# Minibinder design against a bleomycin resistance protein

The target is the bleomycin resistance protein from Ponticaulis, or possibly one domain of it. The site is a patch of β-strands and neighbouring loops, which a 74-residue minibinder meets mainly with its third helix. All structures and outcomes here are computed predictions, and none comes from an experiment.

Target sequence: MATPNLPSNDFDRTEAFYGSLGFETRYRDQGWMILKRGDLIIEFFPMKIDPTESWFSVCFRVDDLDKLRADFAKAPVPEELKPAMRFGNIKTEPHGIRLFYLSDPDGSLIRAIDNTYES

Starting binder: SNDYYEGMPAATVAKVEKLLADAAKAGAKDAVKTMRKTLNEAIKAYKRQTGKEPTYDERLLLKYIVMIIYISNQ

Computed backbone of the complex, before any changes:
């Protein structure tokens, strides 16, 4: 297993955002945080970062993309965080992959990708 | 067209699409350099289209659009 590592300007805000999406805090101290939602595991390190200049991204590869999106659409995301979330509809890329995008409060791009695309 | 582009002038999005397509054809290999350059040019295009500096939220949207289109072209 390999896990993505993402920057966070504020662990309280990161924890609140991903917590609203159903992630649980598995570990946290001043220098490291691990969030888990089923098979999805993300690790965070503190870094001052401008979200408008961040190029970090991760993939969430899931077996039921429609359920994940429905769950995220109902999630109690803090109102002040919703505008930057950039949460969109499922789309099909030219090569047939189904996915949707969102971003976290620190500007990291999430690609949620459907594992069940294959024949 | 794409709900991910809502809030950005269509001409600005088209400029991003062209810049990233041209960079791919030119064999650009540094993703961060390419996306950062594209964002800077997109901000200039936004200013030409609207007569205004983009707000923080509009810069964030532009950066998001650059990332999505860049990744989609891979």
């Amino acid at each position: 297993m390999a896990t993505p590592n993402l920057p966070s300007n504020d662990f309280d805000r990161t924890e609140a955002f991903y917590g609203s999406l159903g992630f649980e805090t598995r570990y946290r101290d001043q220098g490291w945080m691990i969030l888990k939602r089923g098979d999805l595991i993300i690790e965070f390190f503190p870094m001052k970062i401008d979200p408008t200049e961040s190029w970090f991204s991760v993939c969430f590869r899931v077996d039921d993309l429609d359920k994940l999106r429905a769950d995220f659409a109902k999630a109690p995301v803090p109102e002040e965080l919703k505008p930057a979330m950039r949460f969109g509809n499922i789309k099909t890329e030219p090569h047939g992959i189904r996915l949707f995008y969102l971003s976290d409060p620190d500007g990291s791009l999430i690609r949620a990708i459907d594992n069940t695309y294959e024949s | 067209s794409n709900d991910y582009y809502e809030g950005m002038p269509a001409a600005t999005v088209a400029k991003v699409e062209k810049l990233l397509a041209d960079a791919a054809k030119a064999g650009a290999k540094d993703a961060v350099k390419t996306m950062r350059k594209t964002l800077n040019e997109a901000i200039k295009a936004y200013k030409r289209q609207t007569g205004k500096e983009p707000t923080y939220d509009e810069r964030l949207l532009l950066k998001y659009i650059v990332m999505i289109i860049y990744i989609s072209n891979q």

At the start, the binder's second and third helices gather around target Trp55. The third also lies against target Thr52, Arg86, Tyr101 and Leu109, while the N-terminal loop reaches target Gly88 and Asn89. Each trial mutates the incumbent, the best design so far, and is compared with it.

## Trial 1: I68R

I68R, in the third helix, ranks far worse. Arginine lies against target Tyr101 as isoleucine does, but finds no polar partner. A positive charge probably sits badly so near target Arg86.

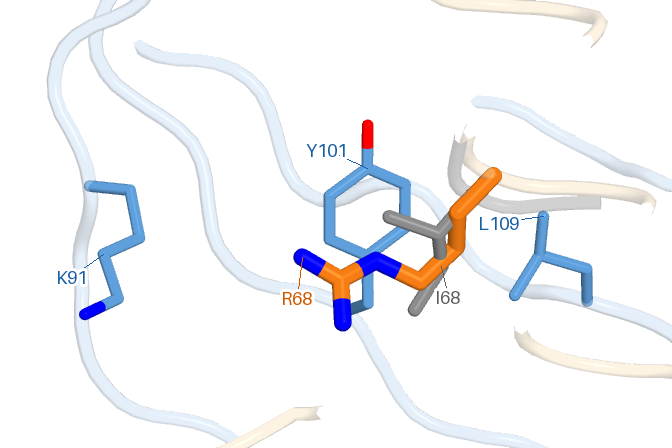
I68R beside target Lys91, Tyr101 and Leu109, with the old side chain gray, the new one orange and target residues blue. The close-ups each come from a single predicted structure, whose polar contacts are dashed; the text counts only contacts that most of the models share.

## Trial 2: M35F, R36Y and L61H

M35F, R36Y and L61H together are predicted to weaken binding greatly. In the second helix, Phe35 keeps methionine's contact with target Trp55, and Tyr36 meets that ring where arginine only grazes it. In the third, His61 adds a hydrogen bond to leucine's contact with target Arg86. Binder Tyr4 shifts toward Arg86, losing bonds to the backbone of target Asn89 and Tyr101. The contacts offer no clear culprit.

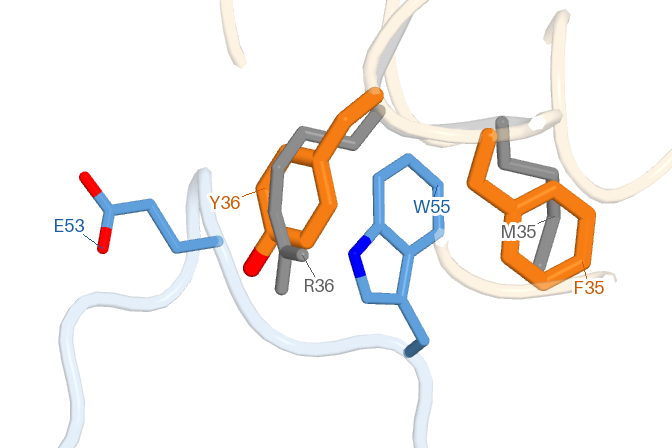
R36Y and M35F with target Glu53 and Trp55.

## Trial 3: Y4N

With Y4N, in the N-terminal loop, the design ranks about the same, and the incumbent stays. Tyrosine hydrogen-bonds to the backbone of target Gly88, Asn89 and Tyr101, whereas asparagine merely rests against target Arg86. The tyrosine's contacts therefore seem to contribute little in this pose.

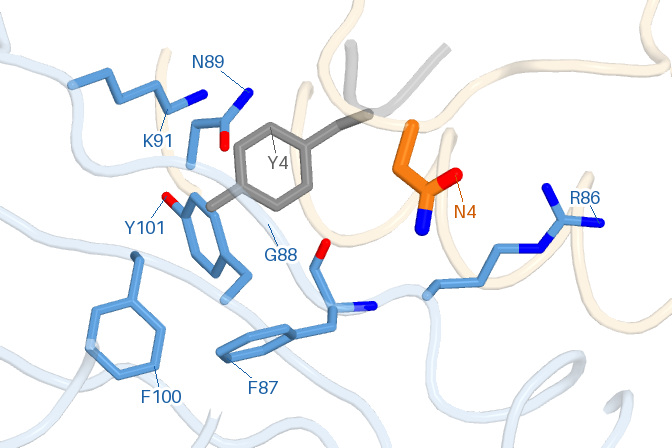
Y4N near target Arg86, Gly88, Asn89, Lys91 and Tyr101.

## Trial 4: R36Y, K63S and S72T

The combination of R36Y, K63S and S72T ranks far worse and yields no reliable pose. In the incumbent, Arg36 only brushes target Trp55, and Ser72 hydrogen-bonds to target Tyr101. Lys63, in the third helix, lies along Trp55 and bonds to the backbone of target Pro51, Ser54 and Gly107. Serine is probably too short for that job, though this trial cannot separate the mutations.

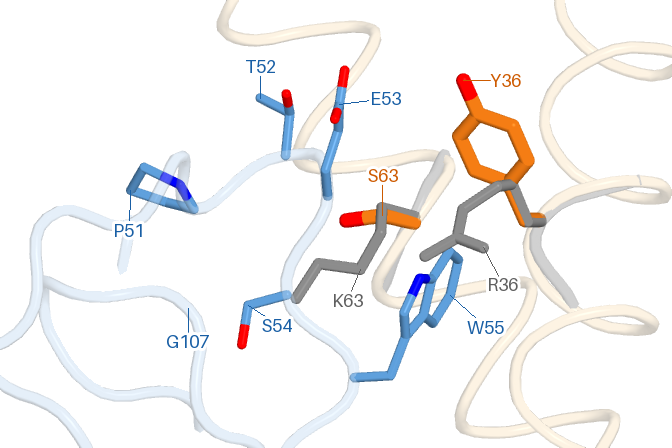
K63S and R36Y laid onto the earlier design's pose, near target Pro51, Ser54, Trp55 and Gly107.

## Trial 5: I68E

I68E is predicted to strengthen binding and becomes the incumbent. Glutamate retains isoleucine's contact with target Tyr101 and adds a salt bridge to target Arg86, while binder Tyr64 gains a hydrogen bond to target Ser103. Set beside I68R, this suggests that the sign of the charge matters here.

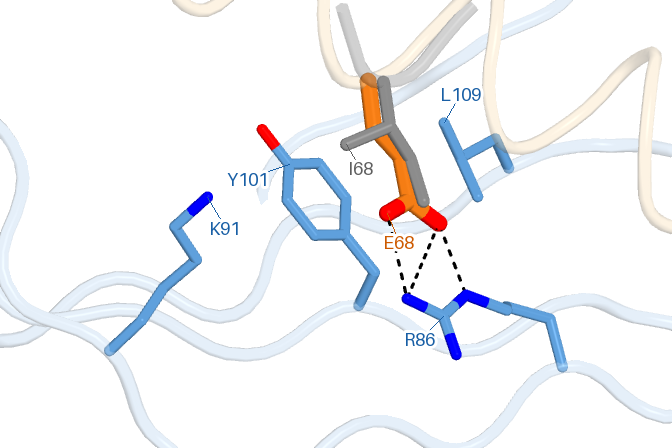
I68E among target Arg86, Lys91, Tyr101 and Leu109.

## Trial 6: K63T

K63T ranks far worse, with no dependable placement of the binder. This time the loss of Lys63 is isolated. Its long chain lies against target Thr52, Ser54 and Trp55, and its ammonium group suits backbone carbonyls. Short, branched threonine presumably cannot reach them.

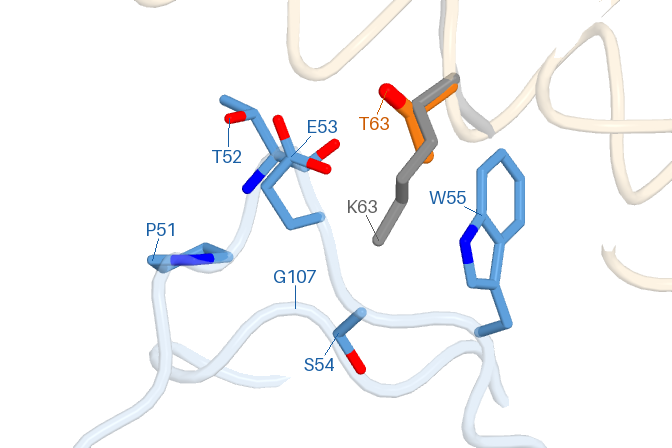
K63T laid onto the earlier design's pose, with target Pro51, Thr52, Ser54, Trp55 and Gly107.

## Trial 7: Y4I, K63E and E68I

Y4I, K63E and E68I are predicted to diminish binding sharply, and the pose becomes uncertain. The mutations remove the tyrosine lying against target Gly88 and Lys91, the lysine bonded to the target backbone and the glutamate paired with target Arg86. Losing Lys63 could suffice, since a carboxylate cannot donate its hydrogen bonds, but the blame cannot be divided.

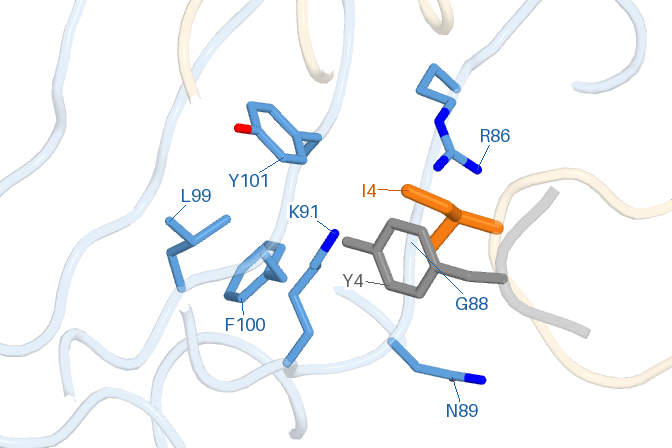
Y4I laid onto the earlier design's pose, near target Arg86, Gly88, Asn89, Lys91 and Tyr101.

## Trial 8: I71Y

I71Y, late in the third helix, ranks better and is carried forward. Isoleucine touches only target Arg111. Tyrosine keeps that contact, extends to target Ser57 and hydrogen-bonds to it. A longer side chain with a polar tip appears to suit these strand residues.

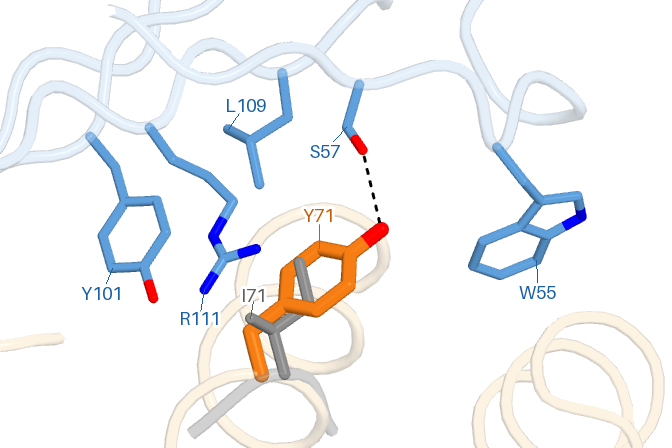
I71Y with target Trp55, Ser57, Leu109 and Arg111.

## Trial 9: Y5L, R36Q and L39K

Y5L, R36Q and L39K are predicted to boost binding, and all join the incumbent. Where Tyr5 hardly meets the target, Leu5 nestles against target Ala84 and Met85, with a main-chain hydrogen bond to the latter. Binder Asp3 and Tyr4 now touch target Lys82.

In the second helix, Gln36 lies against target Trp55, as arginine does in the preceding design. Lys39 preserves leucine's contact with that ring, adding a salt bridge to target Glu53 and a bond to the backbone of target Thr52. Either the resettled loop or the charge pair could explain the gain.

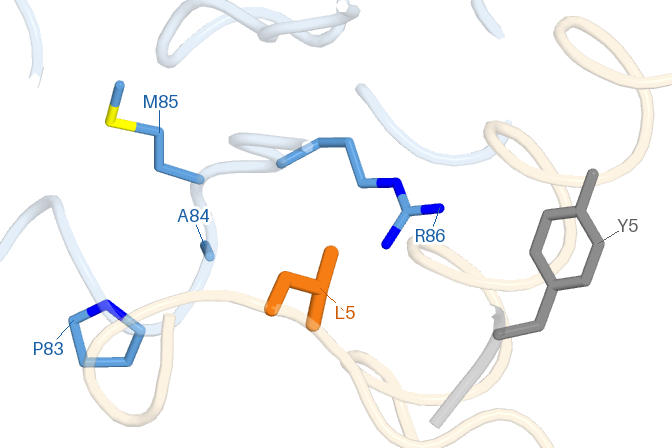
Y5L, with the old binder laid onto the new pose, beside target Pro83, Ala84, Met85 and Arg86.

## Trial 10: E68K

The charge reversal E68K ranks far worse. Lysine still touches target Tyr101, but the salt bridge to target Arg86 disappears, and the N-terminal loop loses contact with target Lys82. Repulsion has probably replaced attraction.

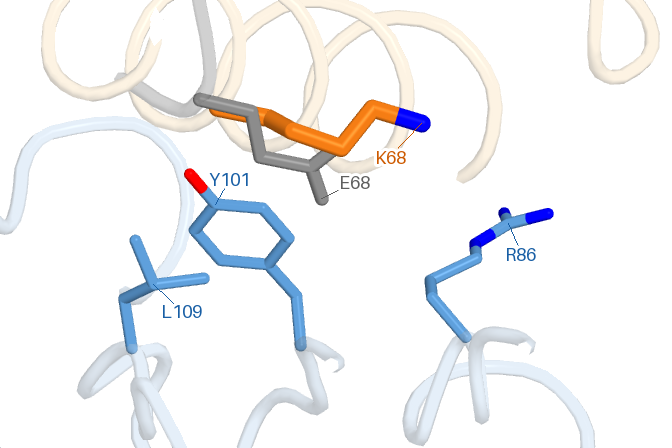
E68K with target Arg86, Tyr101 and Leu109.

## Trial 11: L61Q

Predicted binding weakens with L61Q. Glutamine bonds to the backbone of target Ala84 but gives up leucine's packing against target Arg86, and binder Leu5 loses its contact with Ala84. The new polar bond apparently fails to repay the lost nonpolar fit.

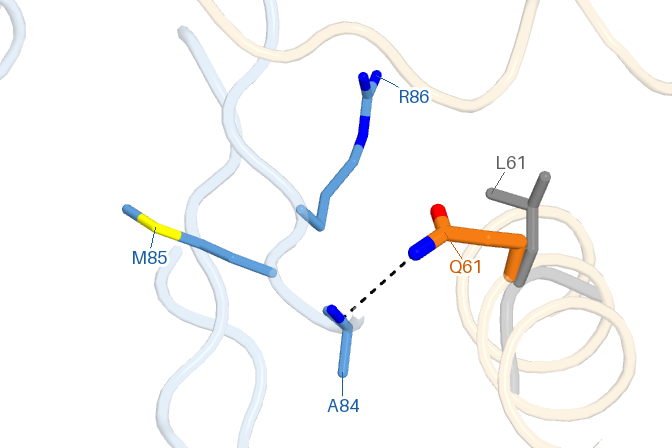
L61Q beside target Ala84, Met85 and Arg86.

## Trial 12: Q36N, Y64R and M67F

Q36N, Y64R and M67F leave the design ranking far worse. Asn36 adds a hydrogen bond to target Trp55. Arg64 keeps tyrosine's bond to target Ser103 and reaches the backbone of target Met85, Arg86 and Tyr101. Phe67 extends methionine's contacts to target Phe56 and Ser57. These gains do not explain the outcome. Confining a positive charge beside Arg86 may be costly, but no mutation is tested alone.

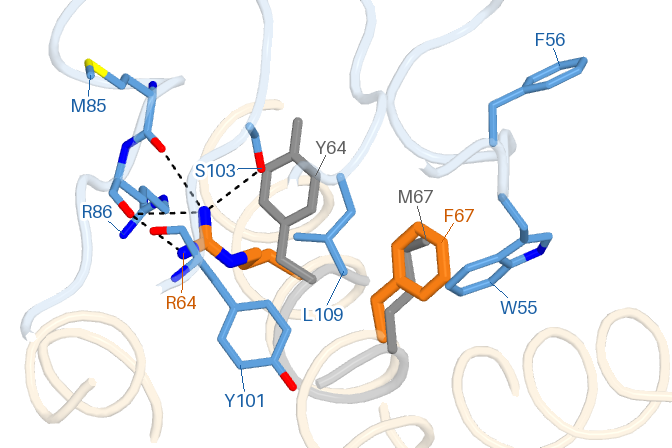
Y64R and M67F among target Trp55, Phe56, Arg86, Tyr101, Ser103 and Leu109.

## Trial 13: E68R

E68R is predicted to diminish binding greatly. Arginine retains the contact with target Tyr101 but forfeits glutamate's salt bridge to target Arg86. Because arginine also ranks far below uncharged isoleucine in trial 1, the positive charge itself seems unwelcome.

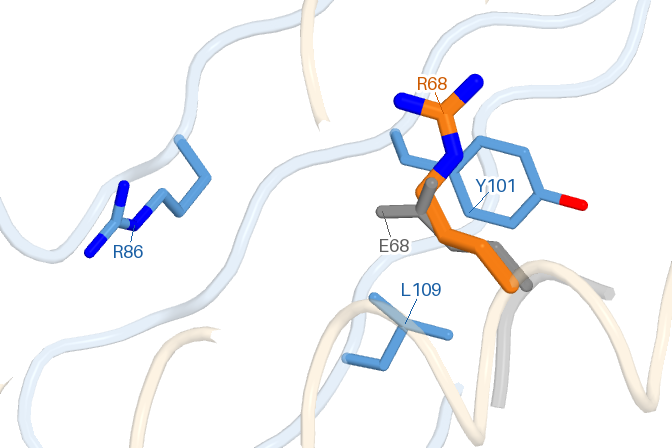
E68R with target Arg86, Tyr101 and Leu109.

## Trial 14: M67K

M67K, in the third helix, ranks worse. Lysine lies against target Trp55 and Leu109 as methionine does, and adds hydrogen bonds to target Ser57 and the Trp55 backbone. Binder Tyr71, however, no longer packs against Ser57. Stripping water from a charge in this nonpolar spot probably costs more than the bonds return.

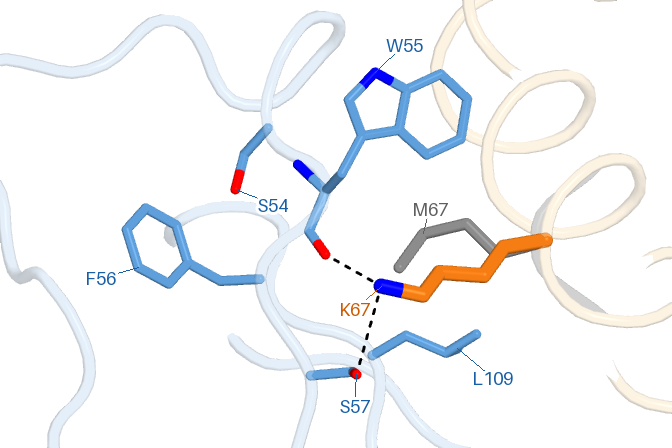
M67K with target Trp55, Ser57 and Leu109.

## Trial 15: I65T

I65T is predicted to weaken binding. Isoleucine only skims target Arg86, and threonine makes no lasting target contact, so direct contacts explain little. Binder Leu61, a helical turn away, loses its contact with Arg86, which hints that Ile65 supports the local packing.

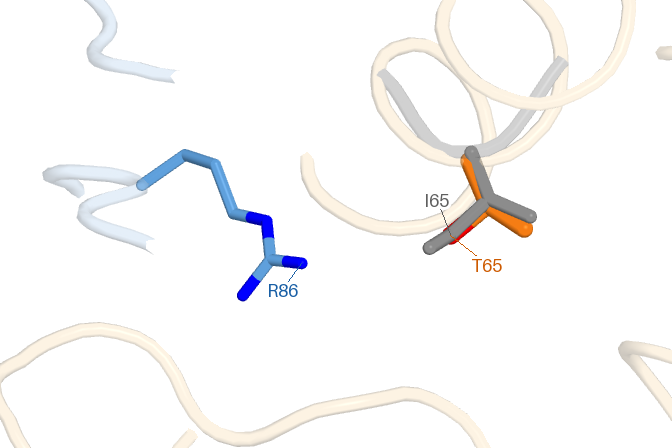
I65T near target Arg86.

## Trial 16: R59I, L61V and Y71F

Together, R59I, L61V and Y71F rank worse. Ile59 touches target Thr52 as arginine does, but Val61 falls short of target Arg86. Phe71 stays against target Ser57 and Arg111 and adds Leu109, yet lacks the hydroxyl that bonds to Ser57. Either loss could contribute.

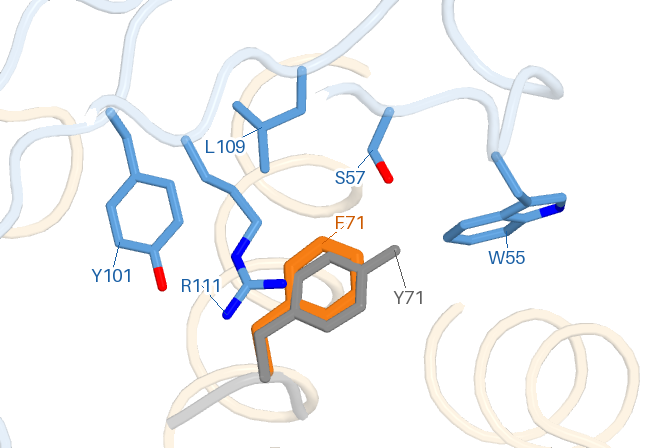
Y71F with target Ser57, Leu109 and Arg111.

## Trial 17: Y56I, K63S and M67W

Y56I, K63S and M67W rank far worse, and no trustworthy pose emerges. In the incumbent, Tyr56 rests against target Thr52, Lys63 bonds to the target backbone, and Met67 touches target Trp55 and Leu109. Tryptophan may crowd that space, but losing Lys63 could alone account for the result, as K63T suggests.

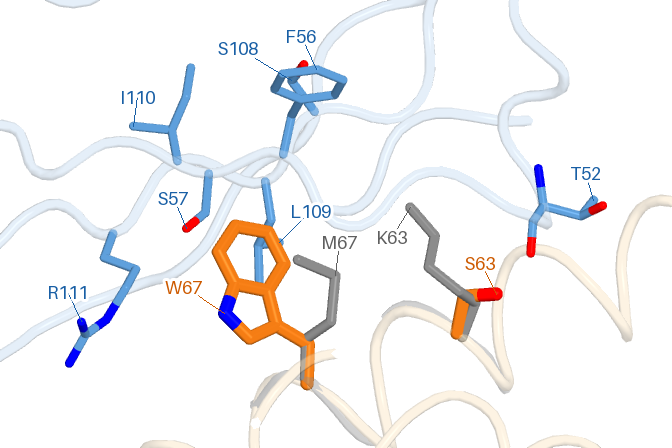
K63S and M67W laid onto the earlier design's pose, near target Thr52, Phe56, Ser57, Leu109 and Arg111.

## The resulting design

The best design comes from trial 9 and carries Y5L, R36Q, L39K, I68E and I71Y. It ranks far better than the start, and its interface is predicted with confidence.

Final binder: SNDYLEGMPAATVAKVEKLLADAAKAGAKDAVKTMQKTKNEAIKAYKRQTGKEPTYDERLLLKYIVMEIYYSNQ

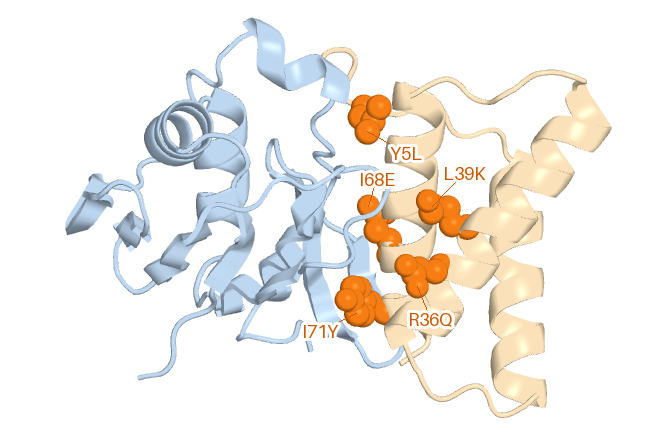
The final complex, with the target pale blue, the binder pale orange and side chains that differ from the start as orange spheres.

## What the target wants

The predictions favor an interface carried by the binder's third helix. Position 63 wants lysine, reaching the backbone of target Pro51, Ser54 and Gly107; every variant without it loses a reliable pose. Position 68 wants glutamate opposite target Arg86, and position 71 favors tyrosine reaching target Ser57. Leu61, Ile65 and Met67 each do better than the polar replacement tested alone. Tyr64, against target Arg86 and Leu109, is worth keeping, though it is never changed by itself.

Around this core, the favored design surrounds target Trp55 with binder Val32, Met35, Gln36 and Lys39, pairs Lys39 with target Glu53, and sets Leu5 against target Ala84 and Met85. The mutations at 5, 36 and 39 are supported only as a group. Position 4 tolerates asparagine in the starting design.

The predictions argue against short or acidic side chains at 63, positive charge at 67 or 68, and trading nonpolar packing for an extra hydrogen bond at 61.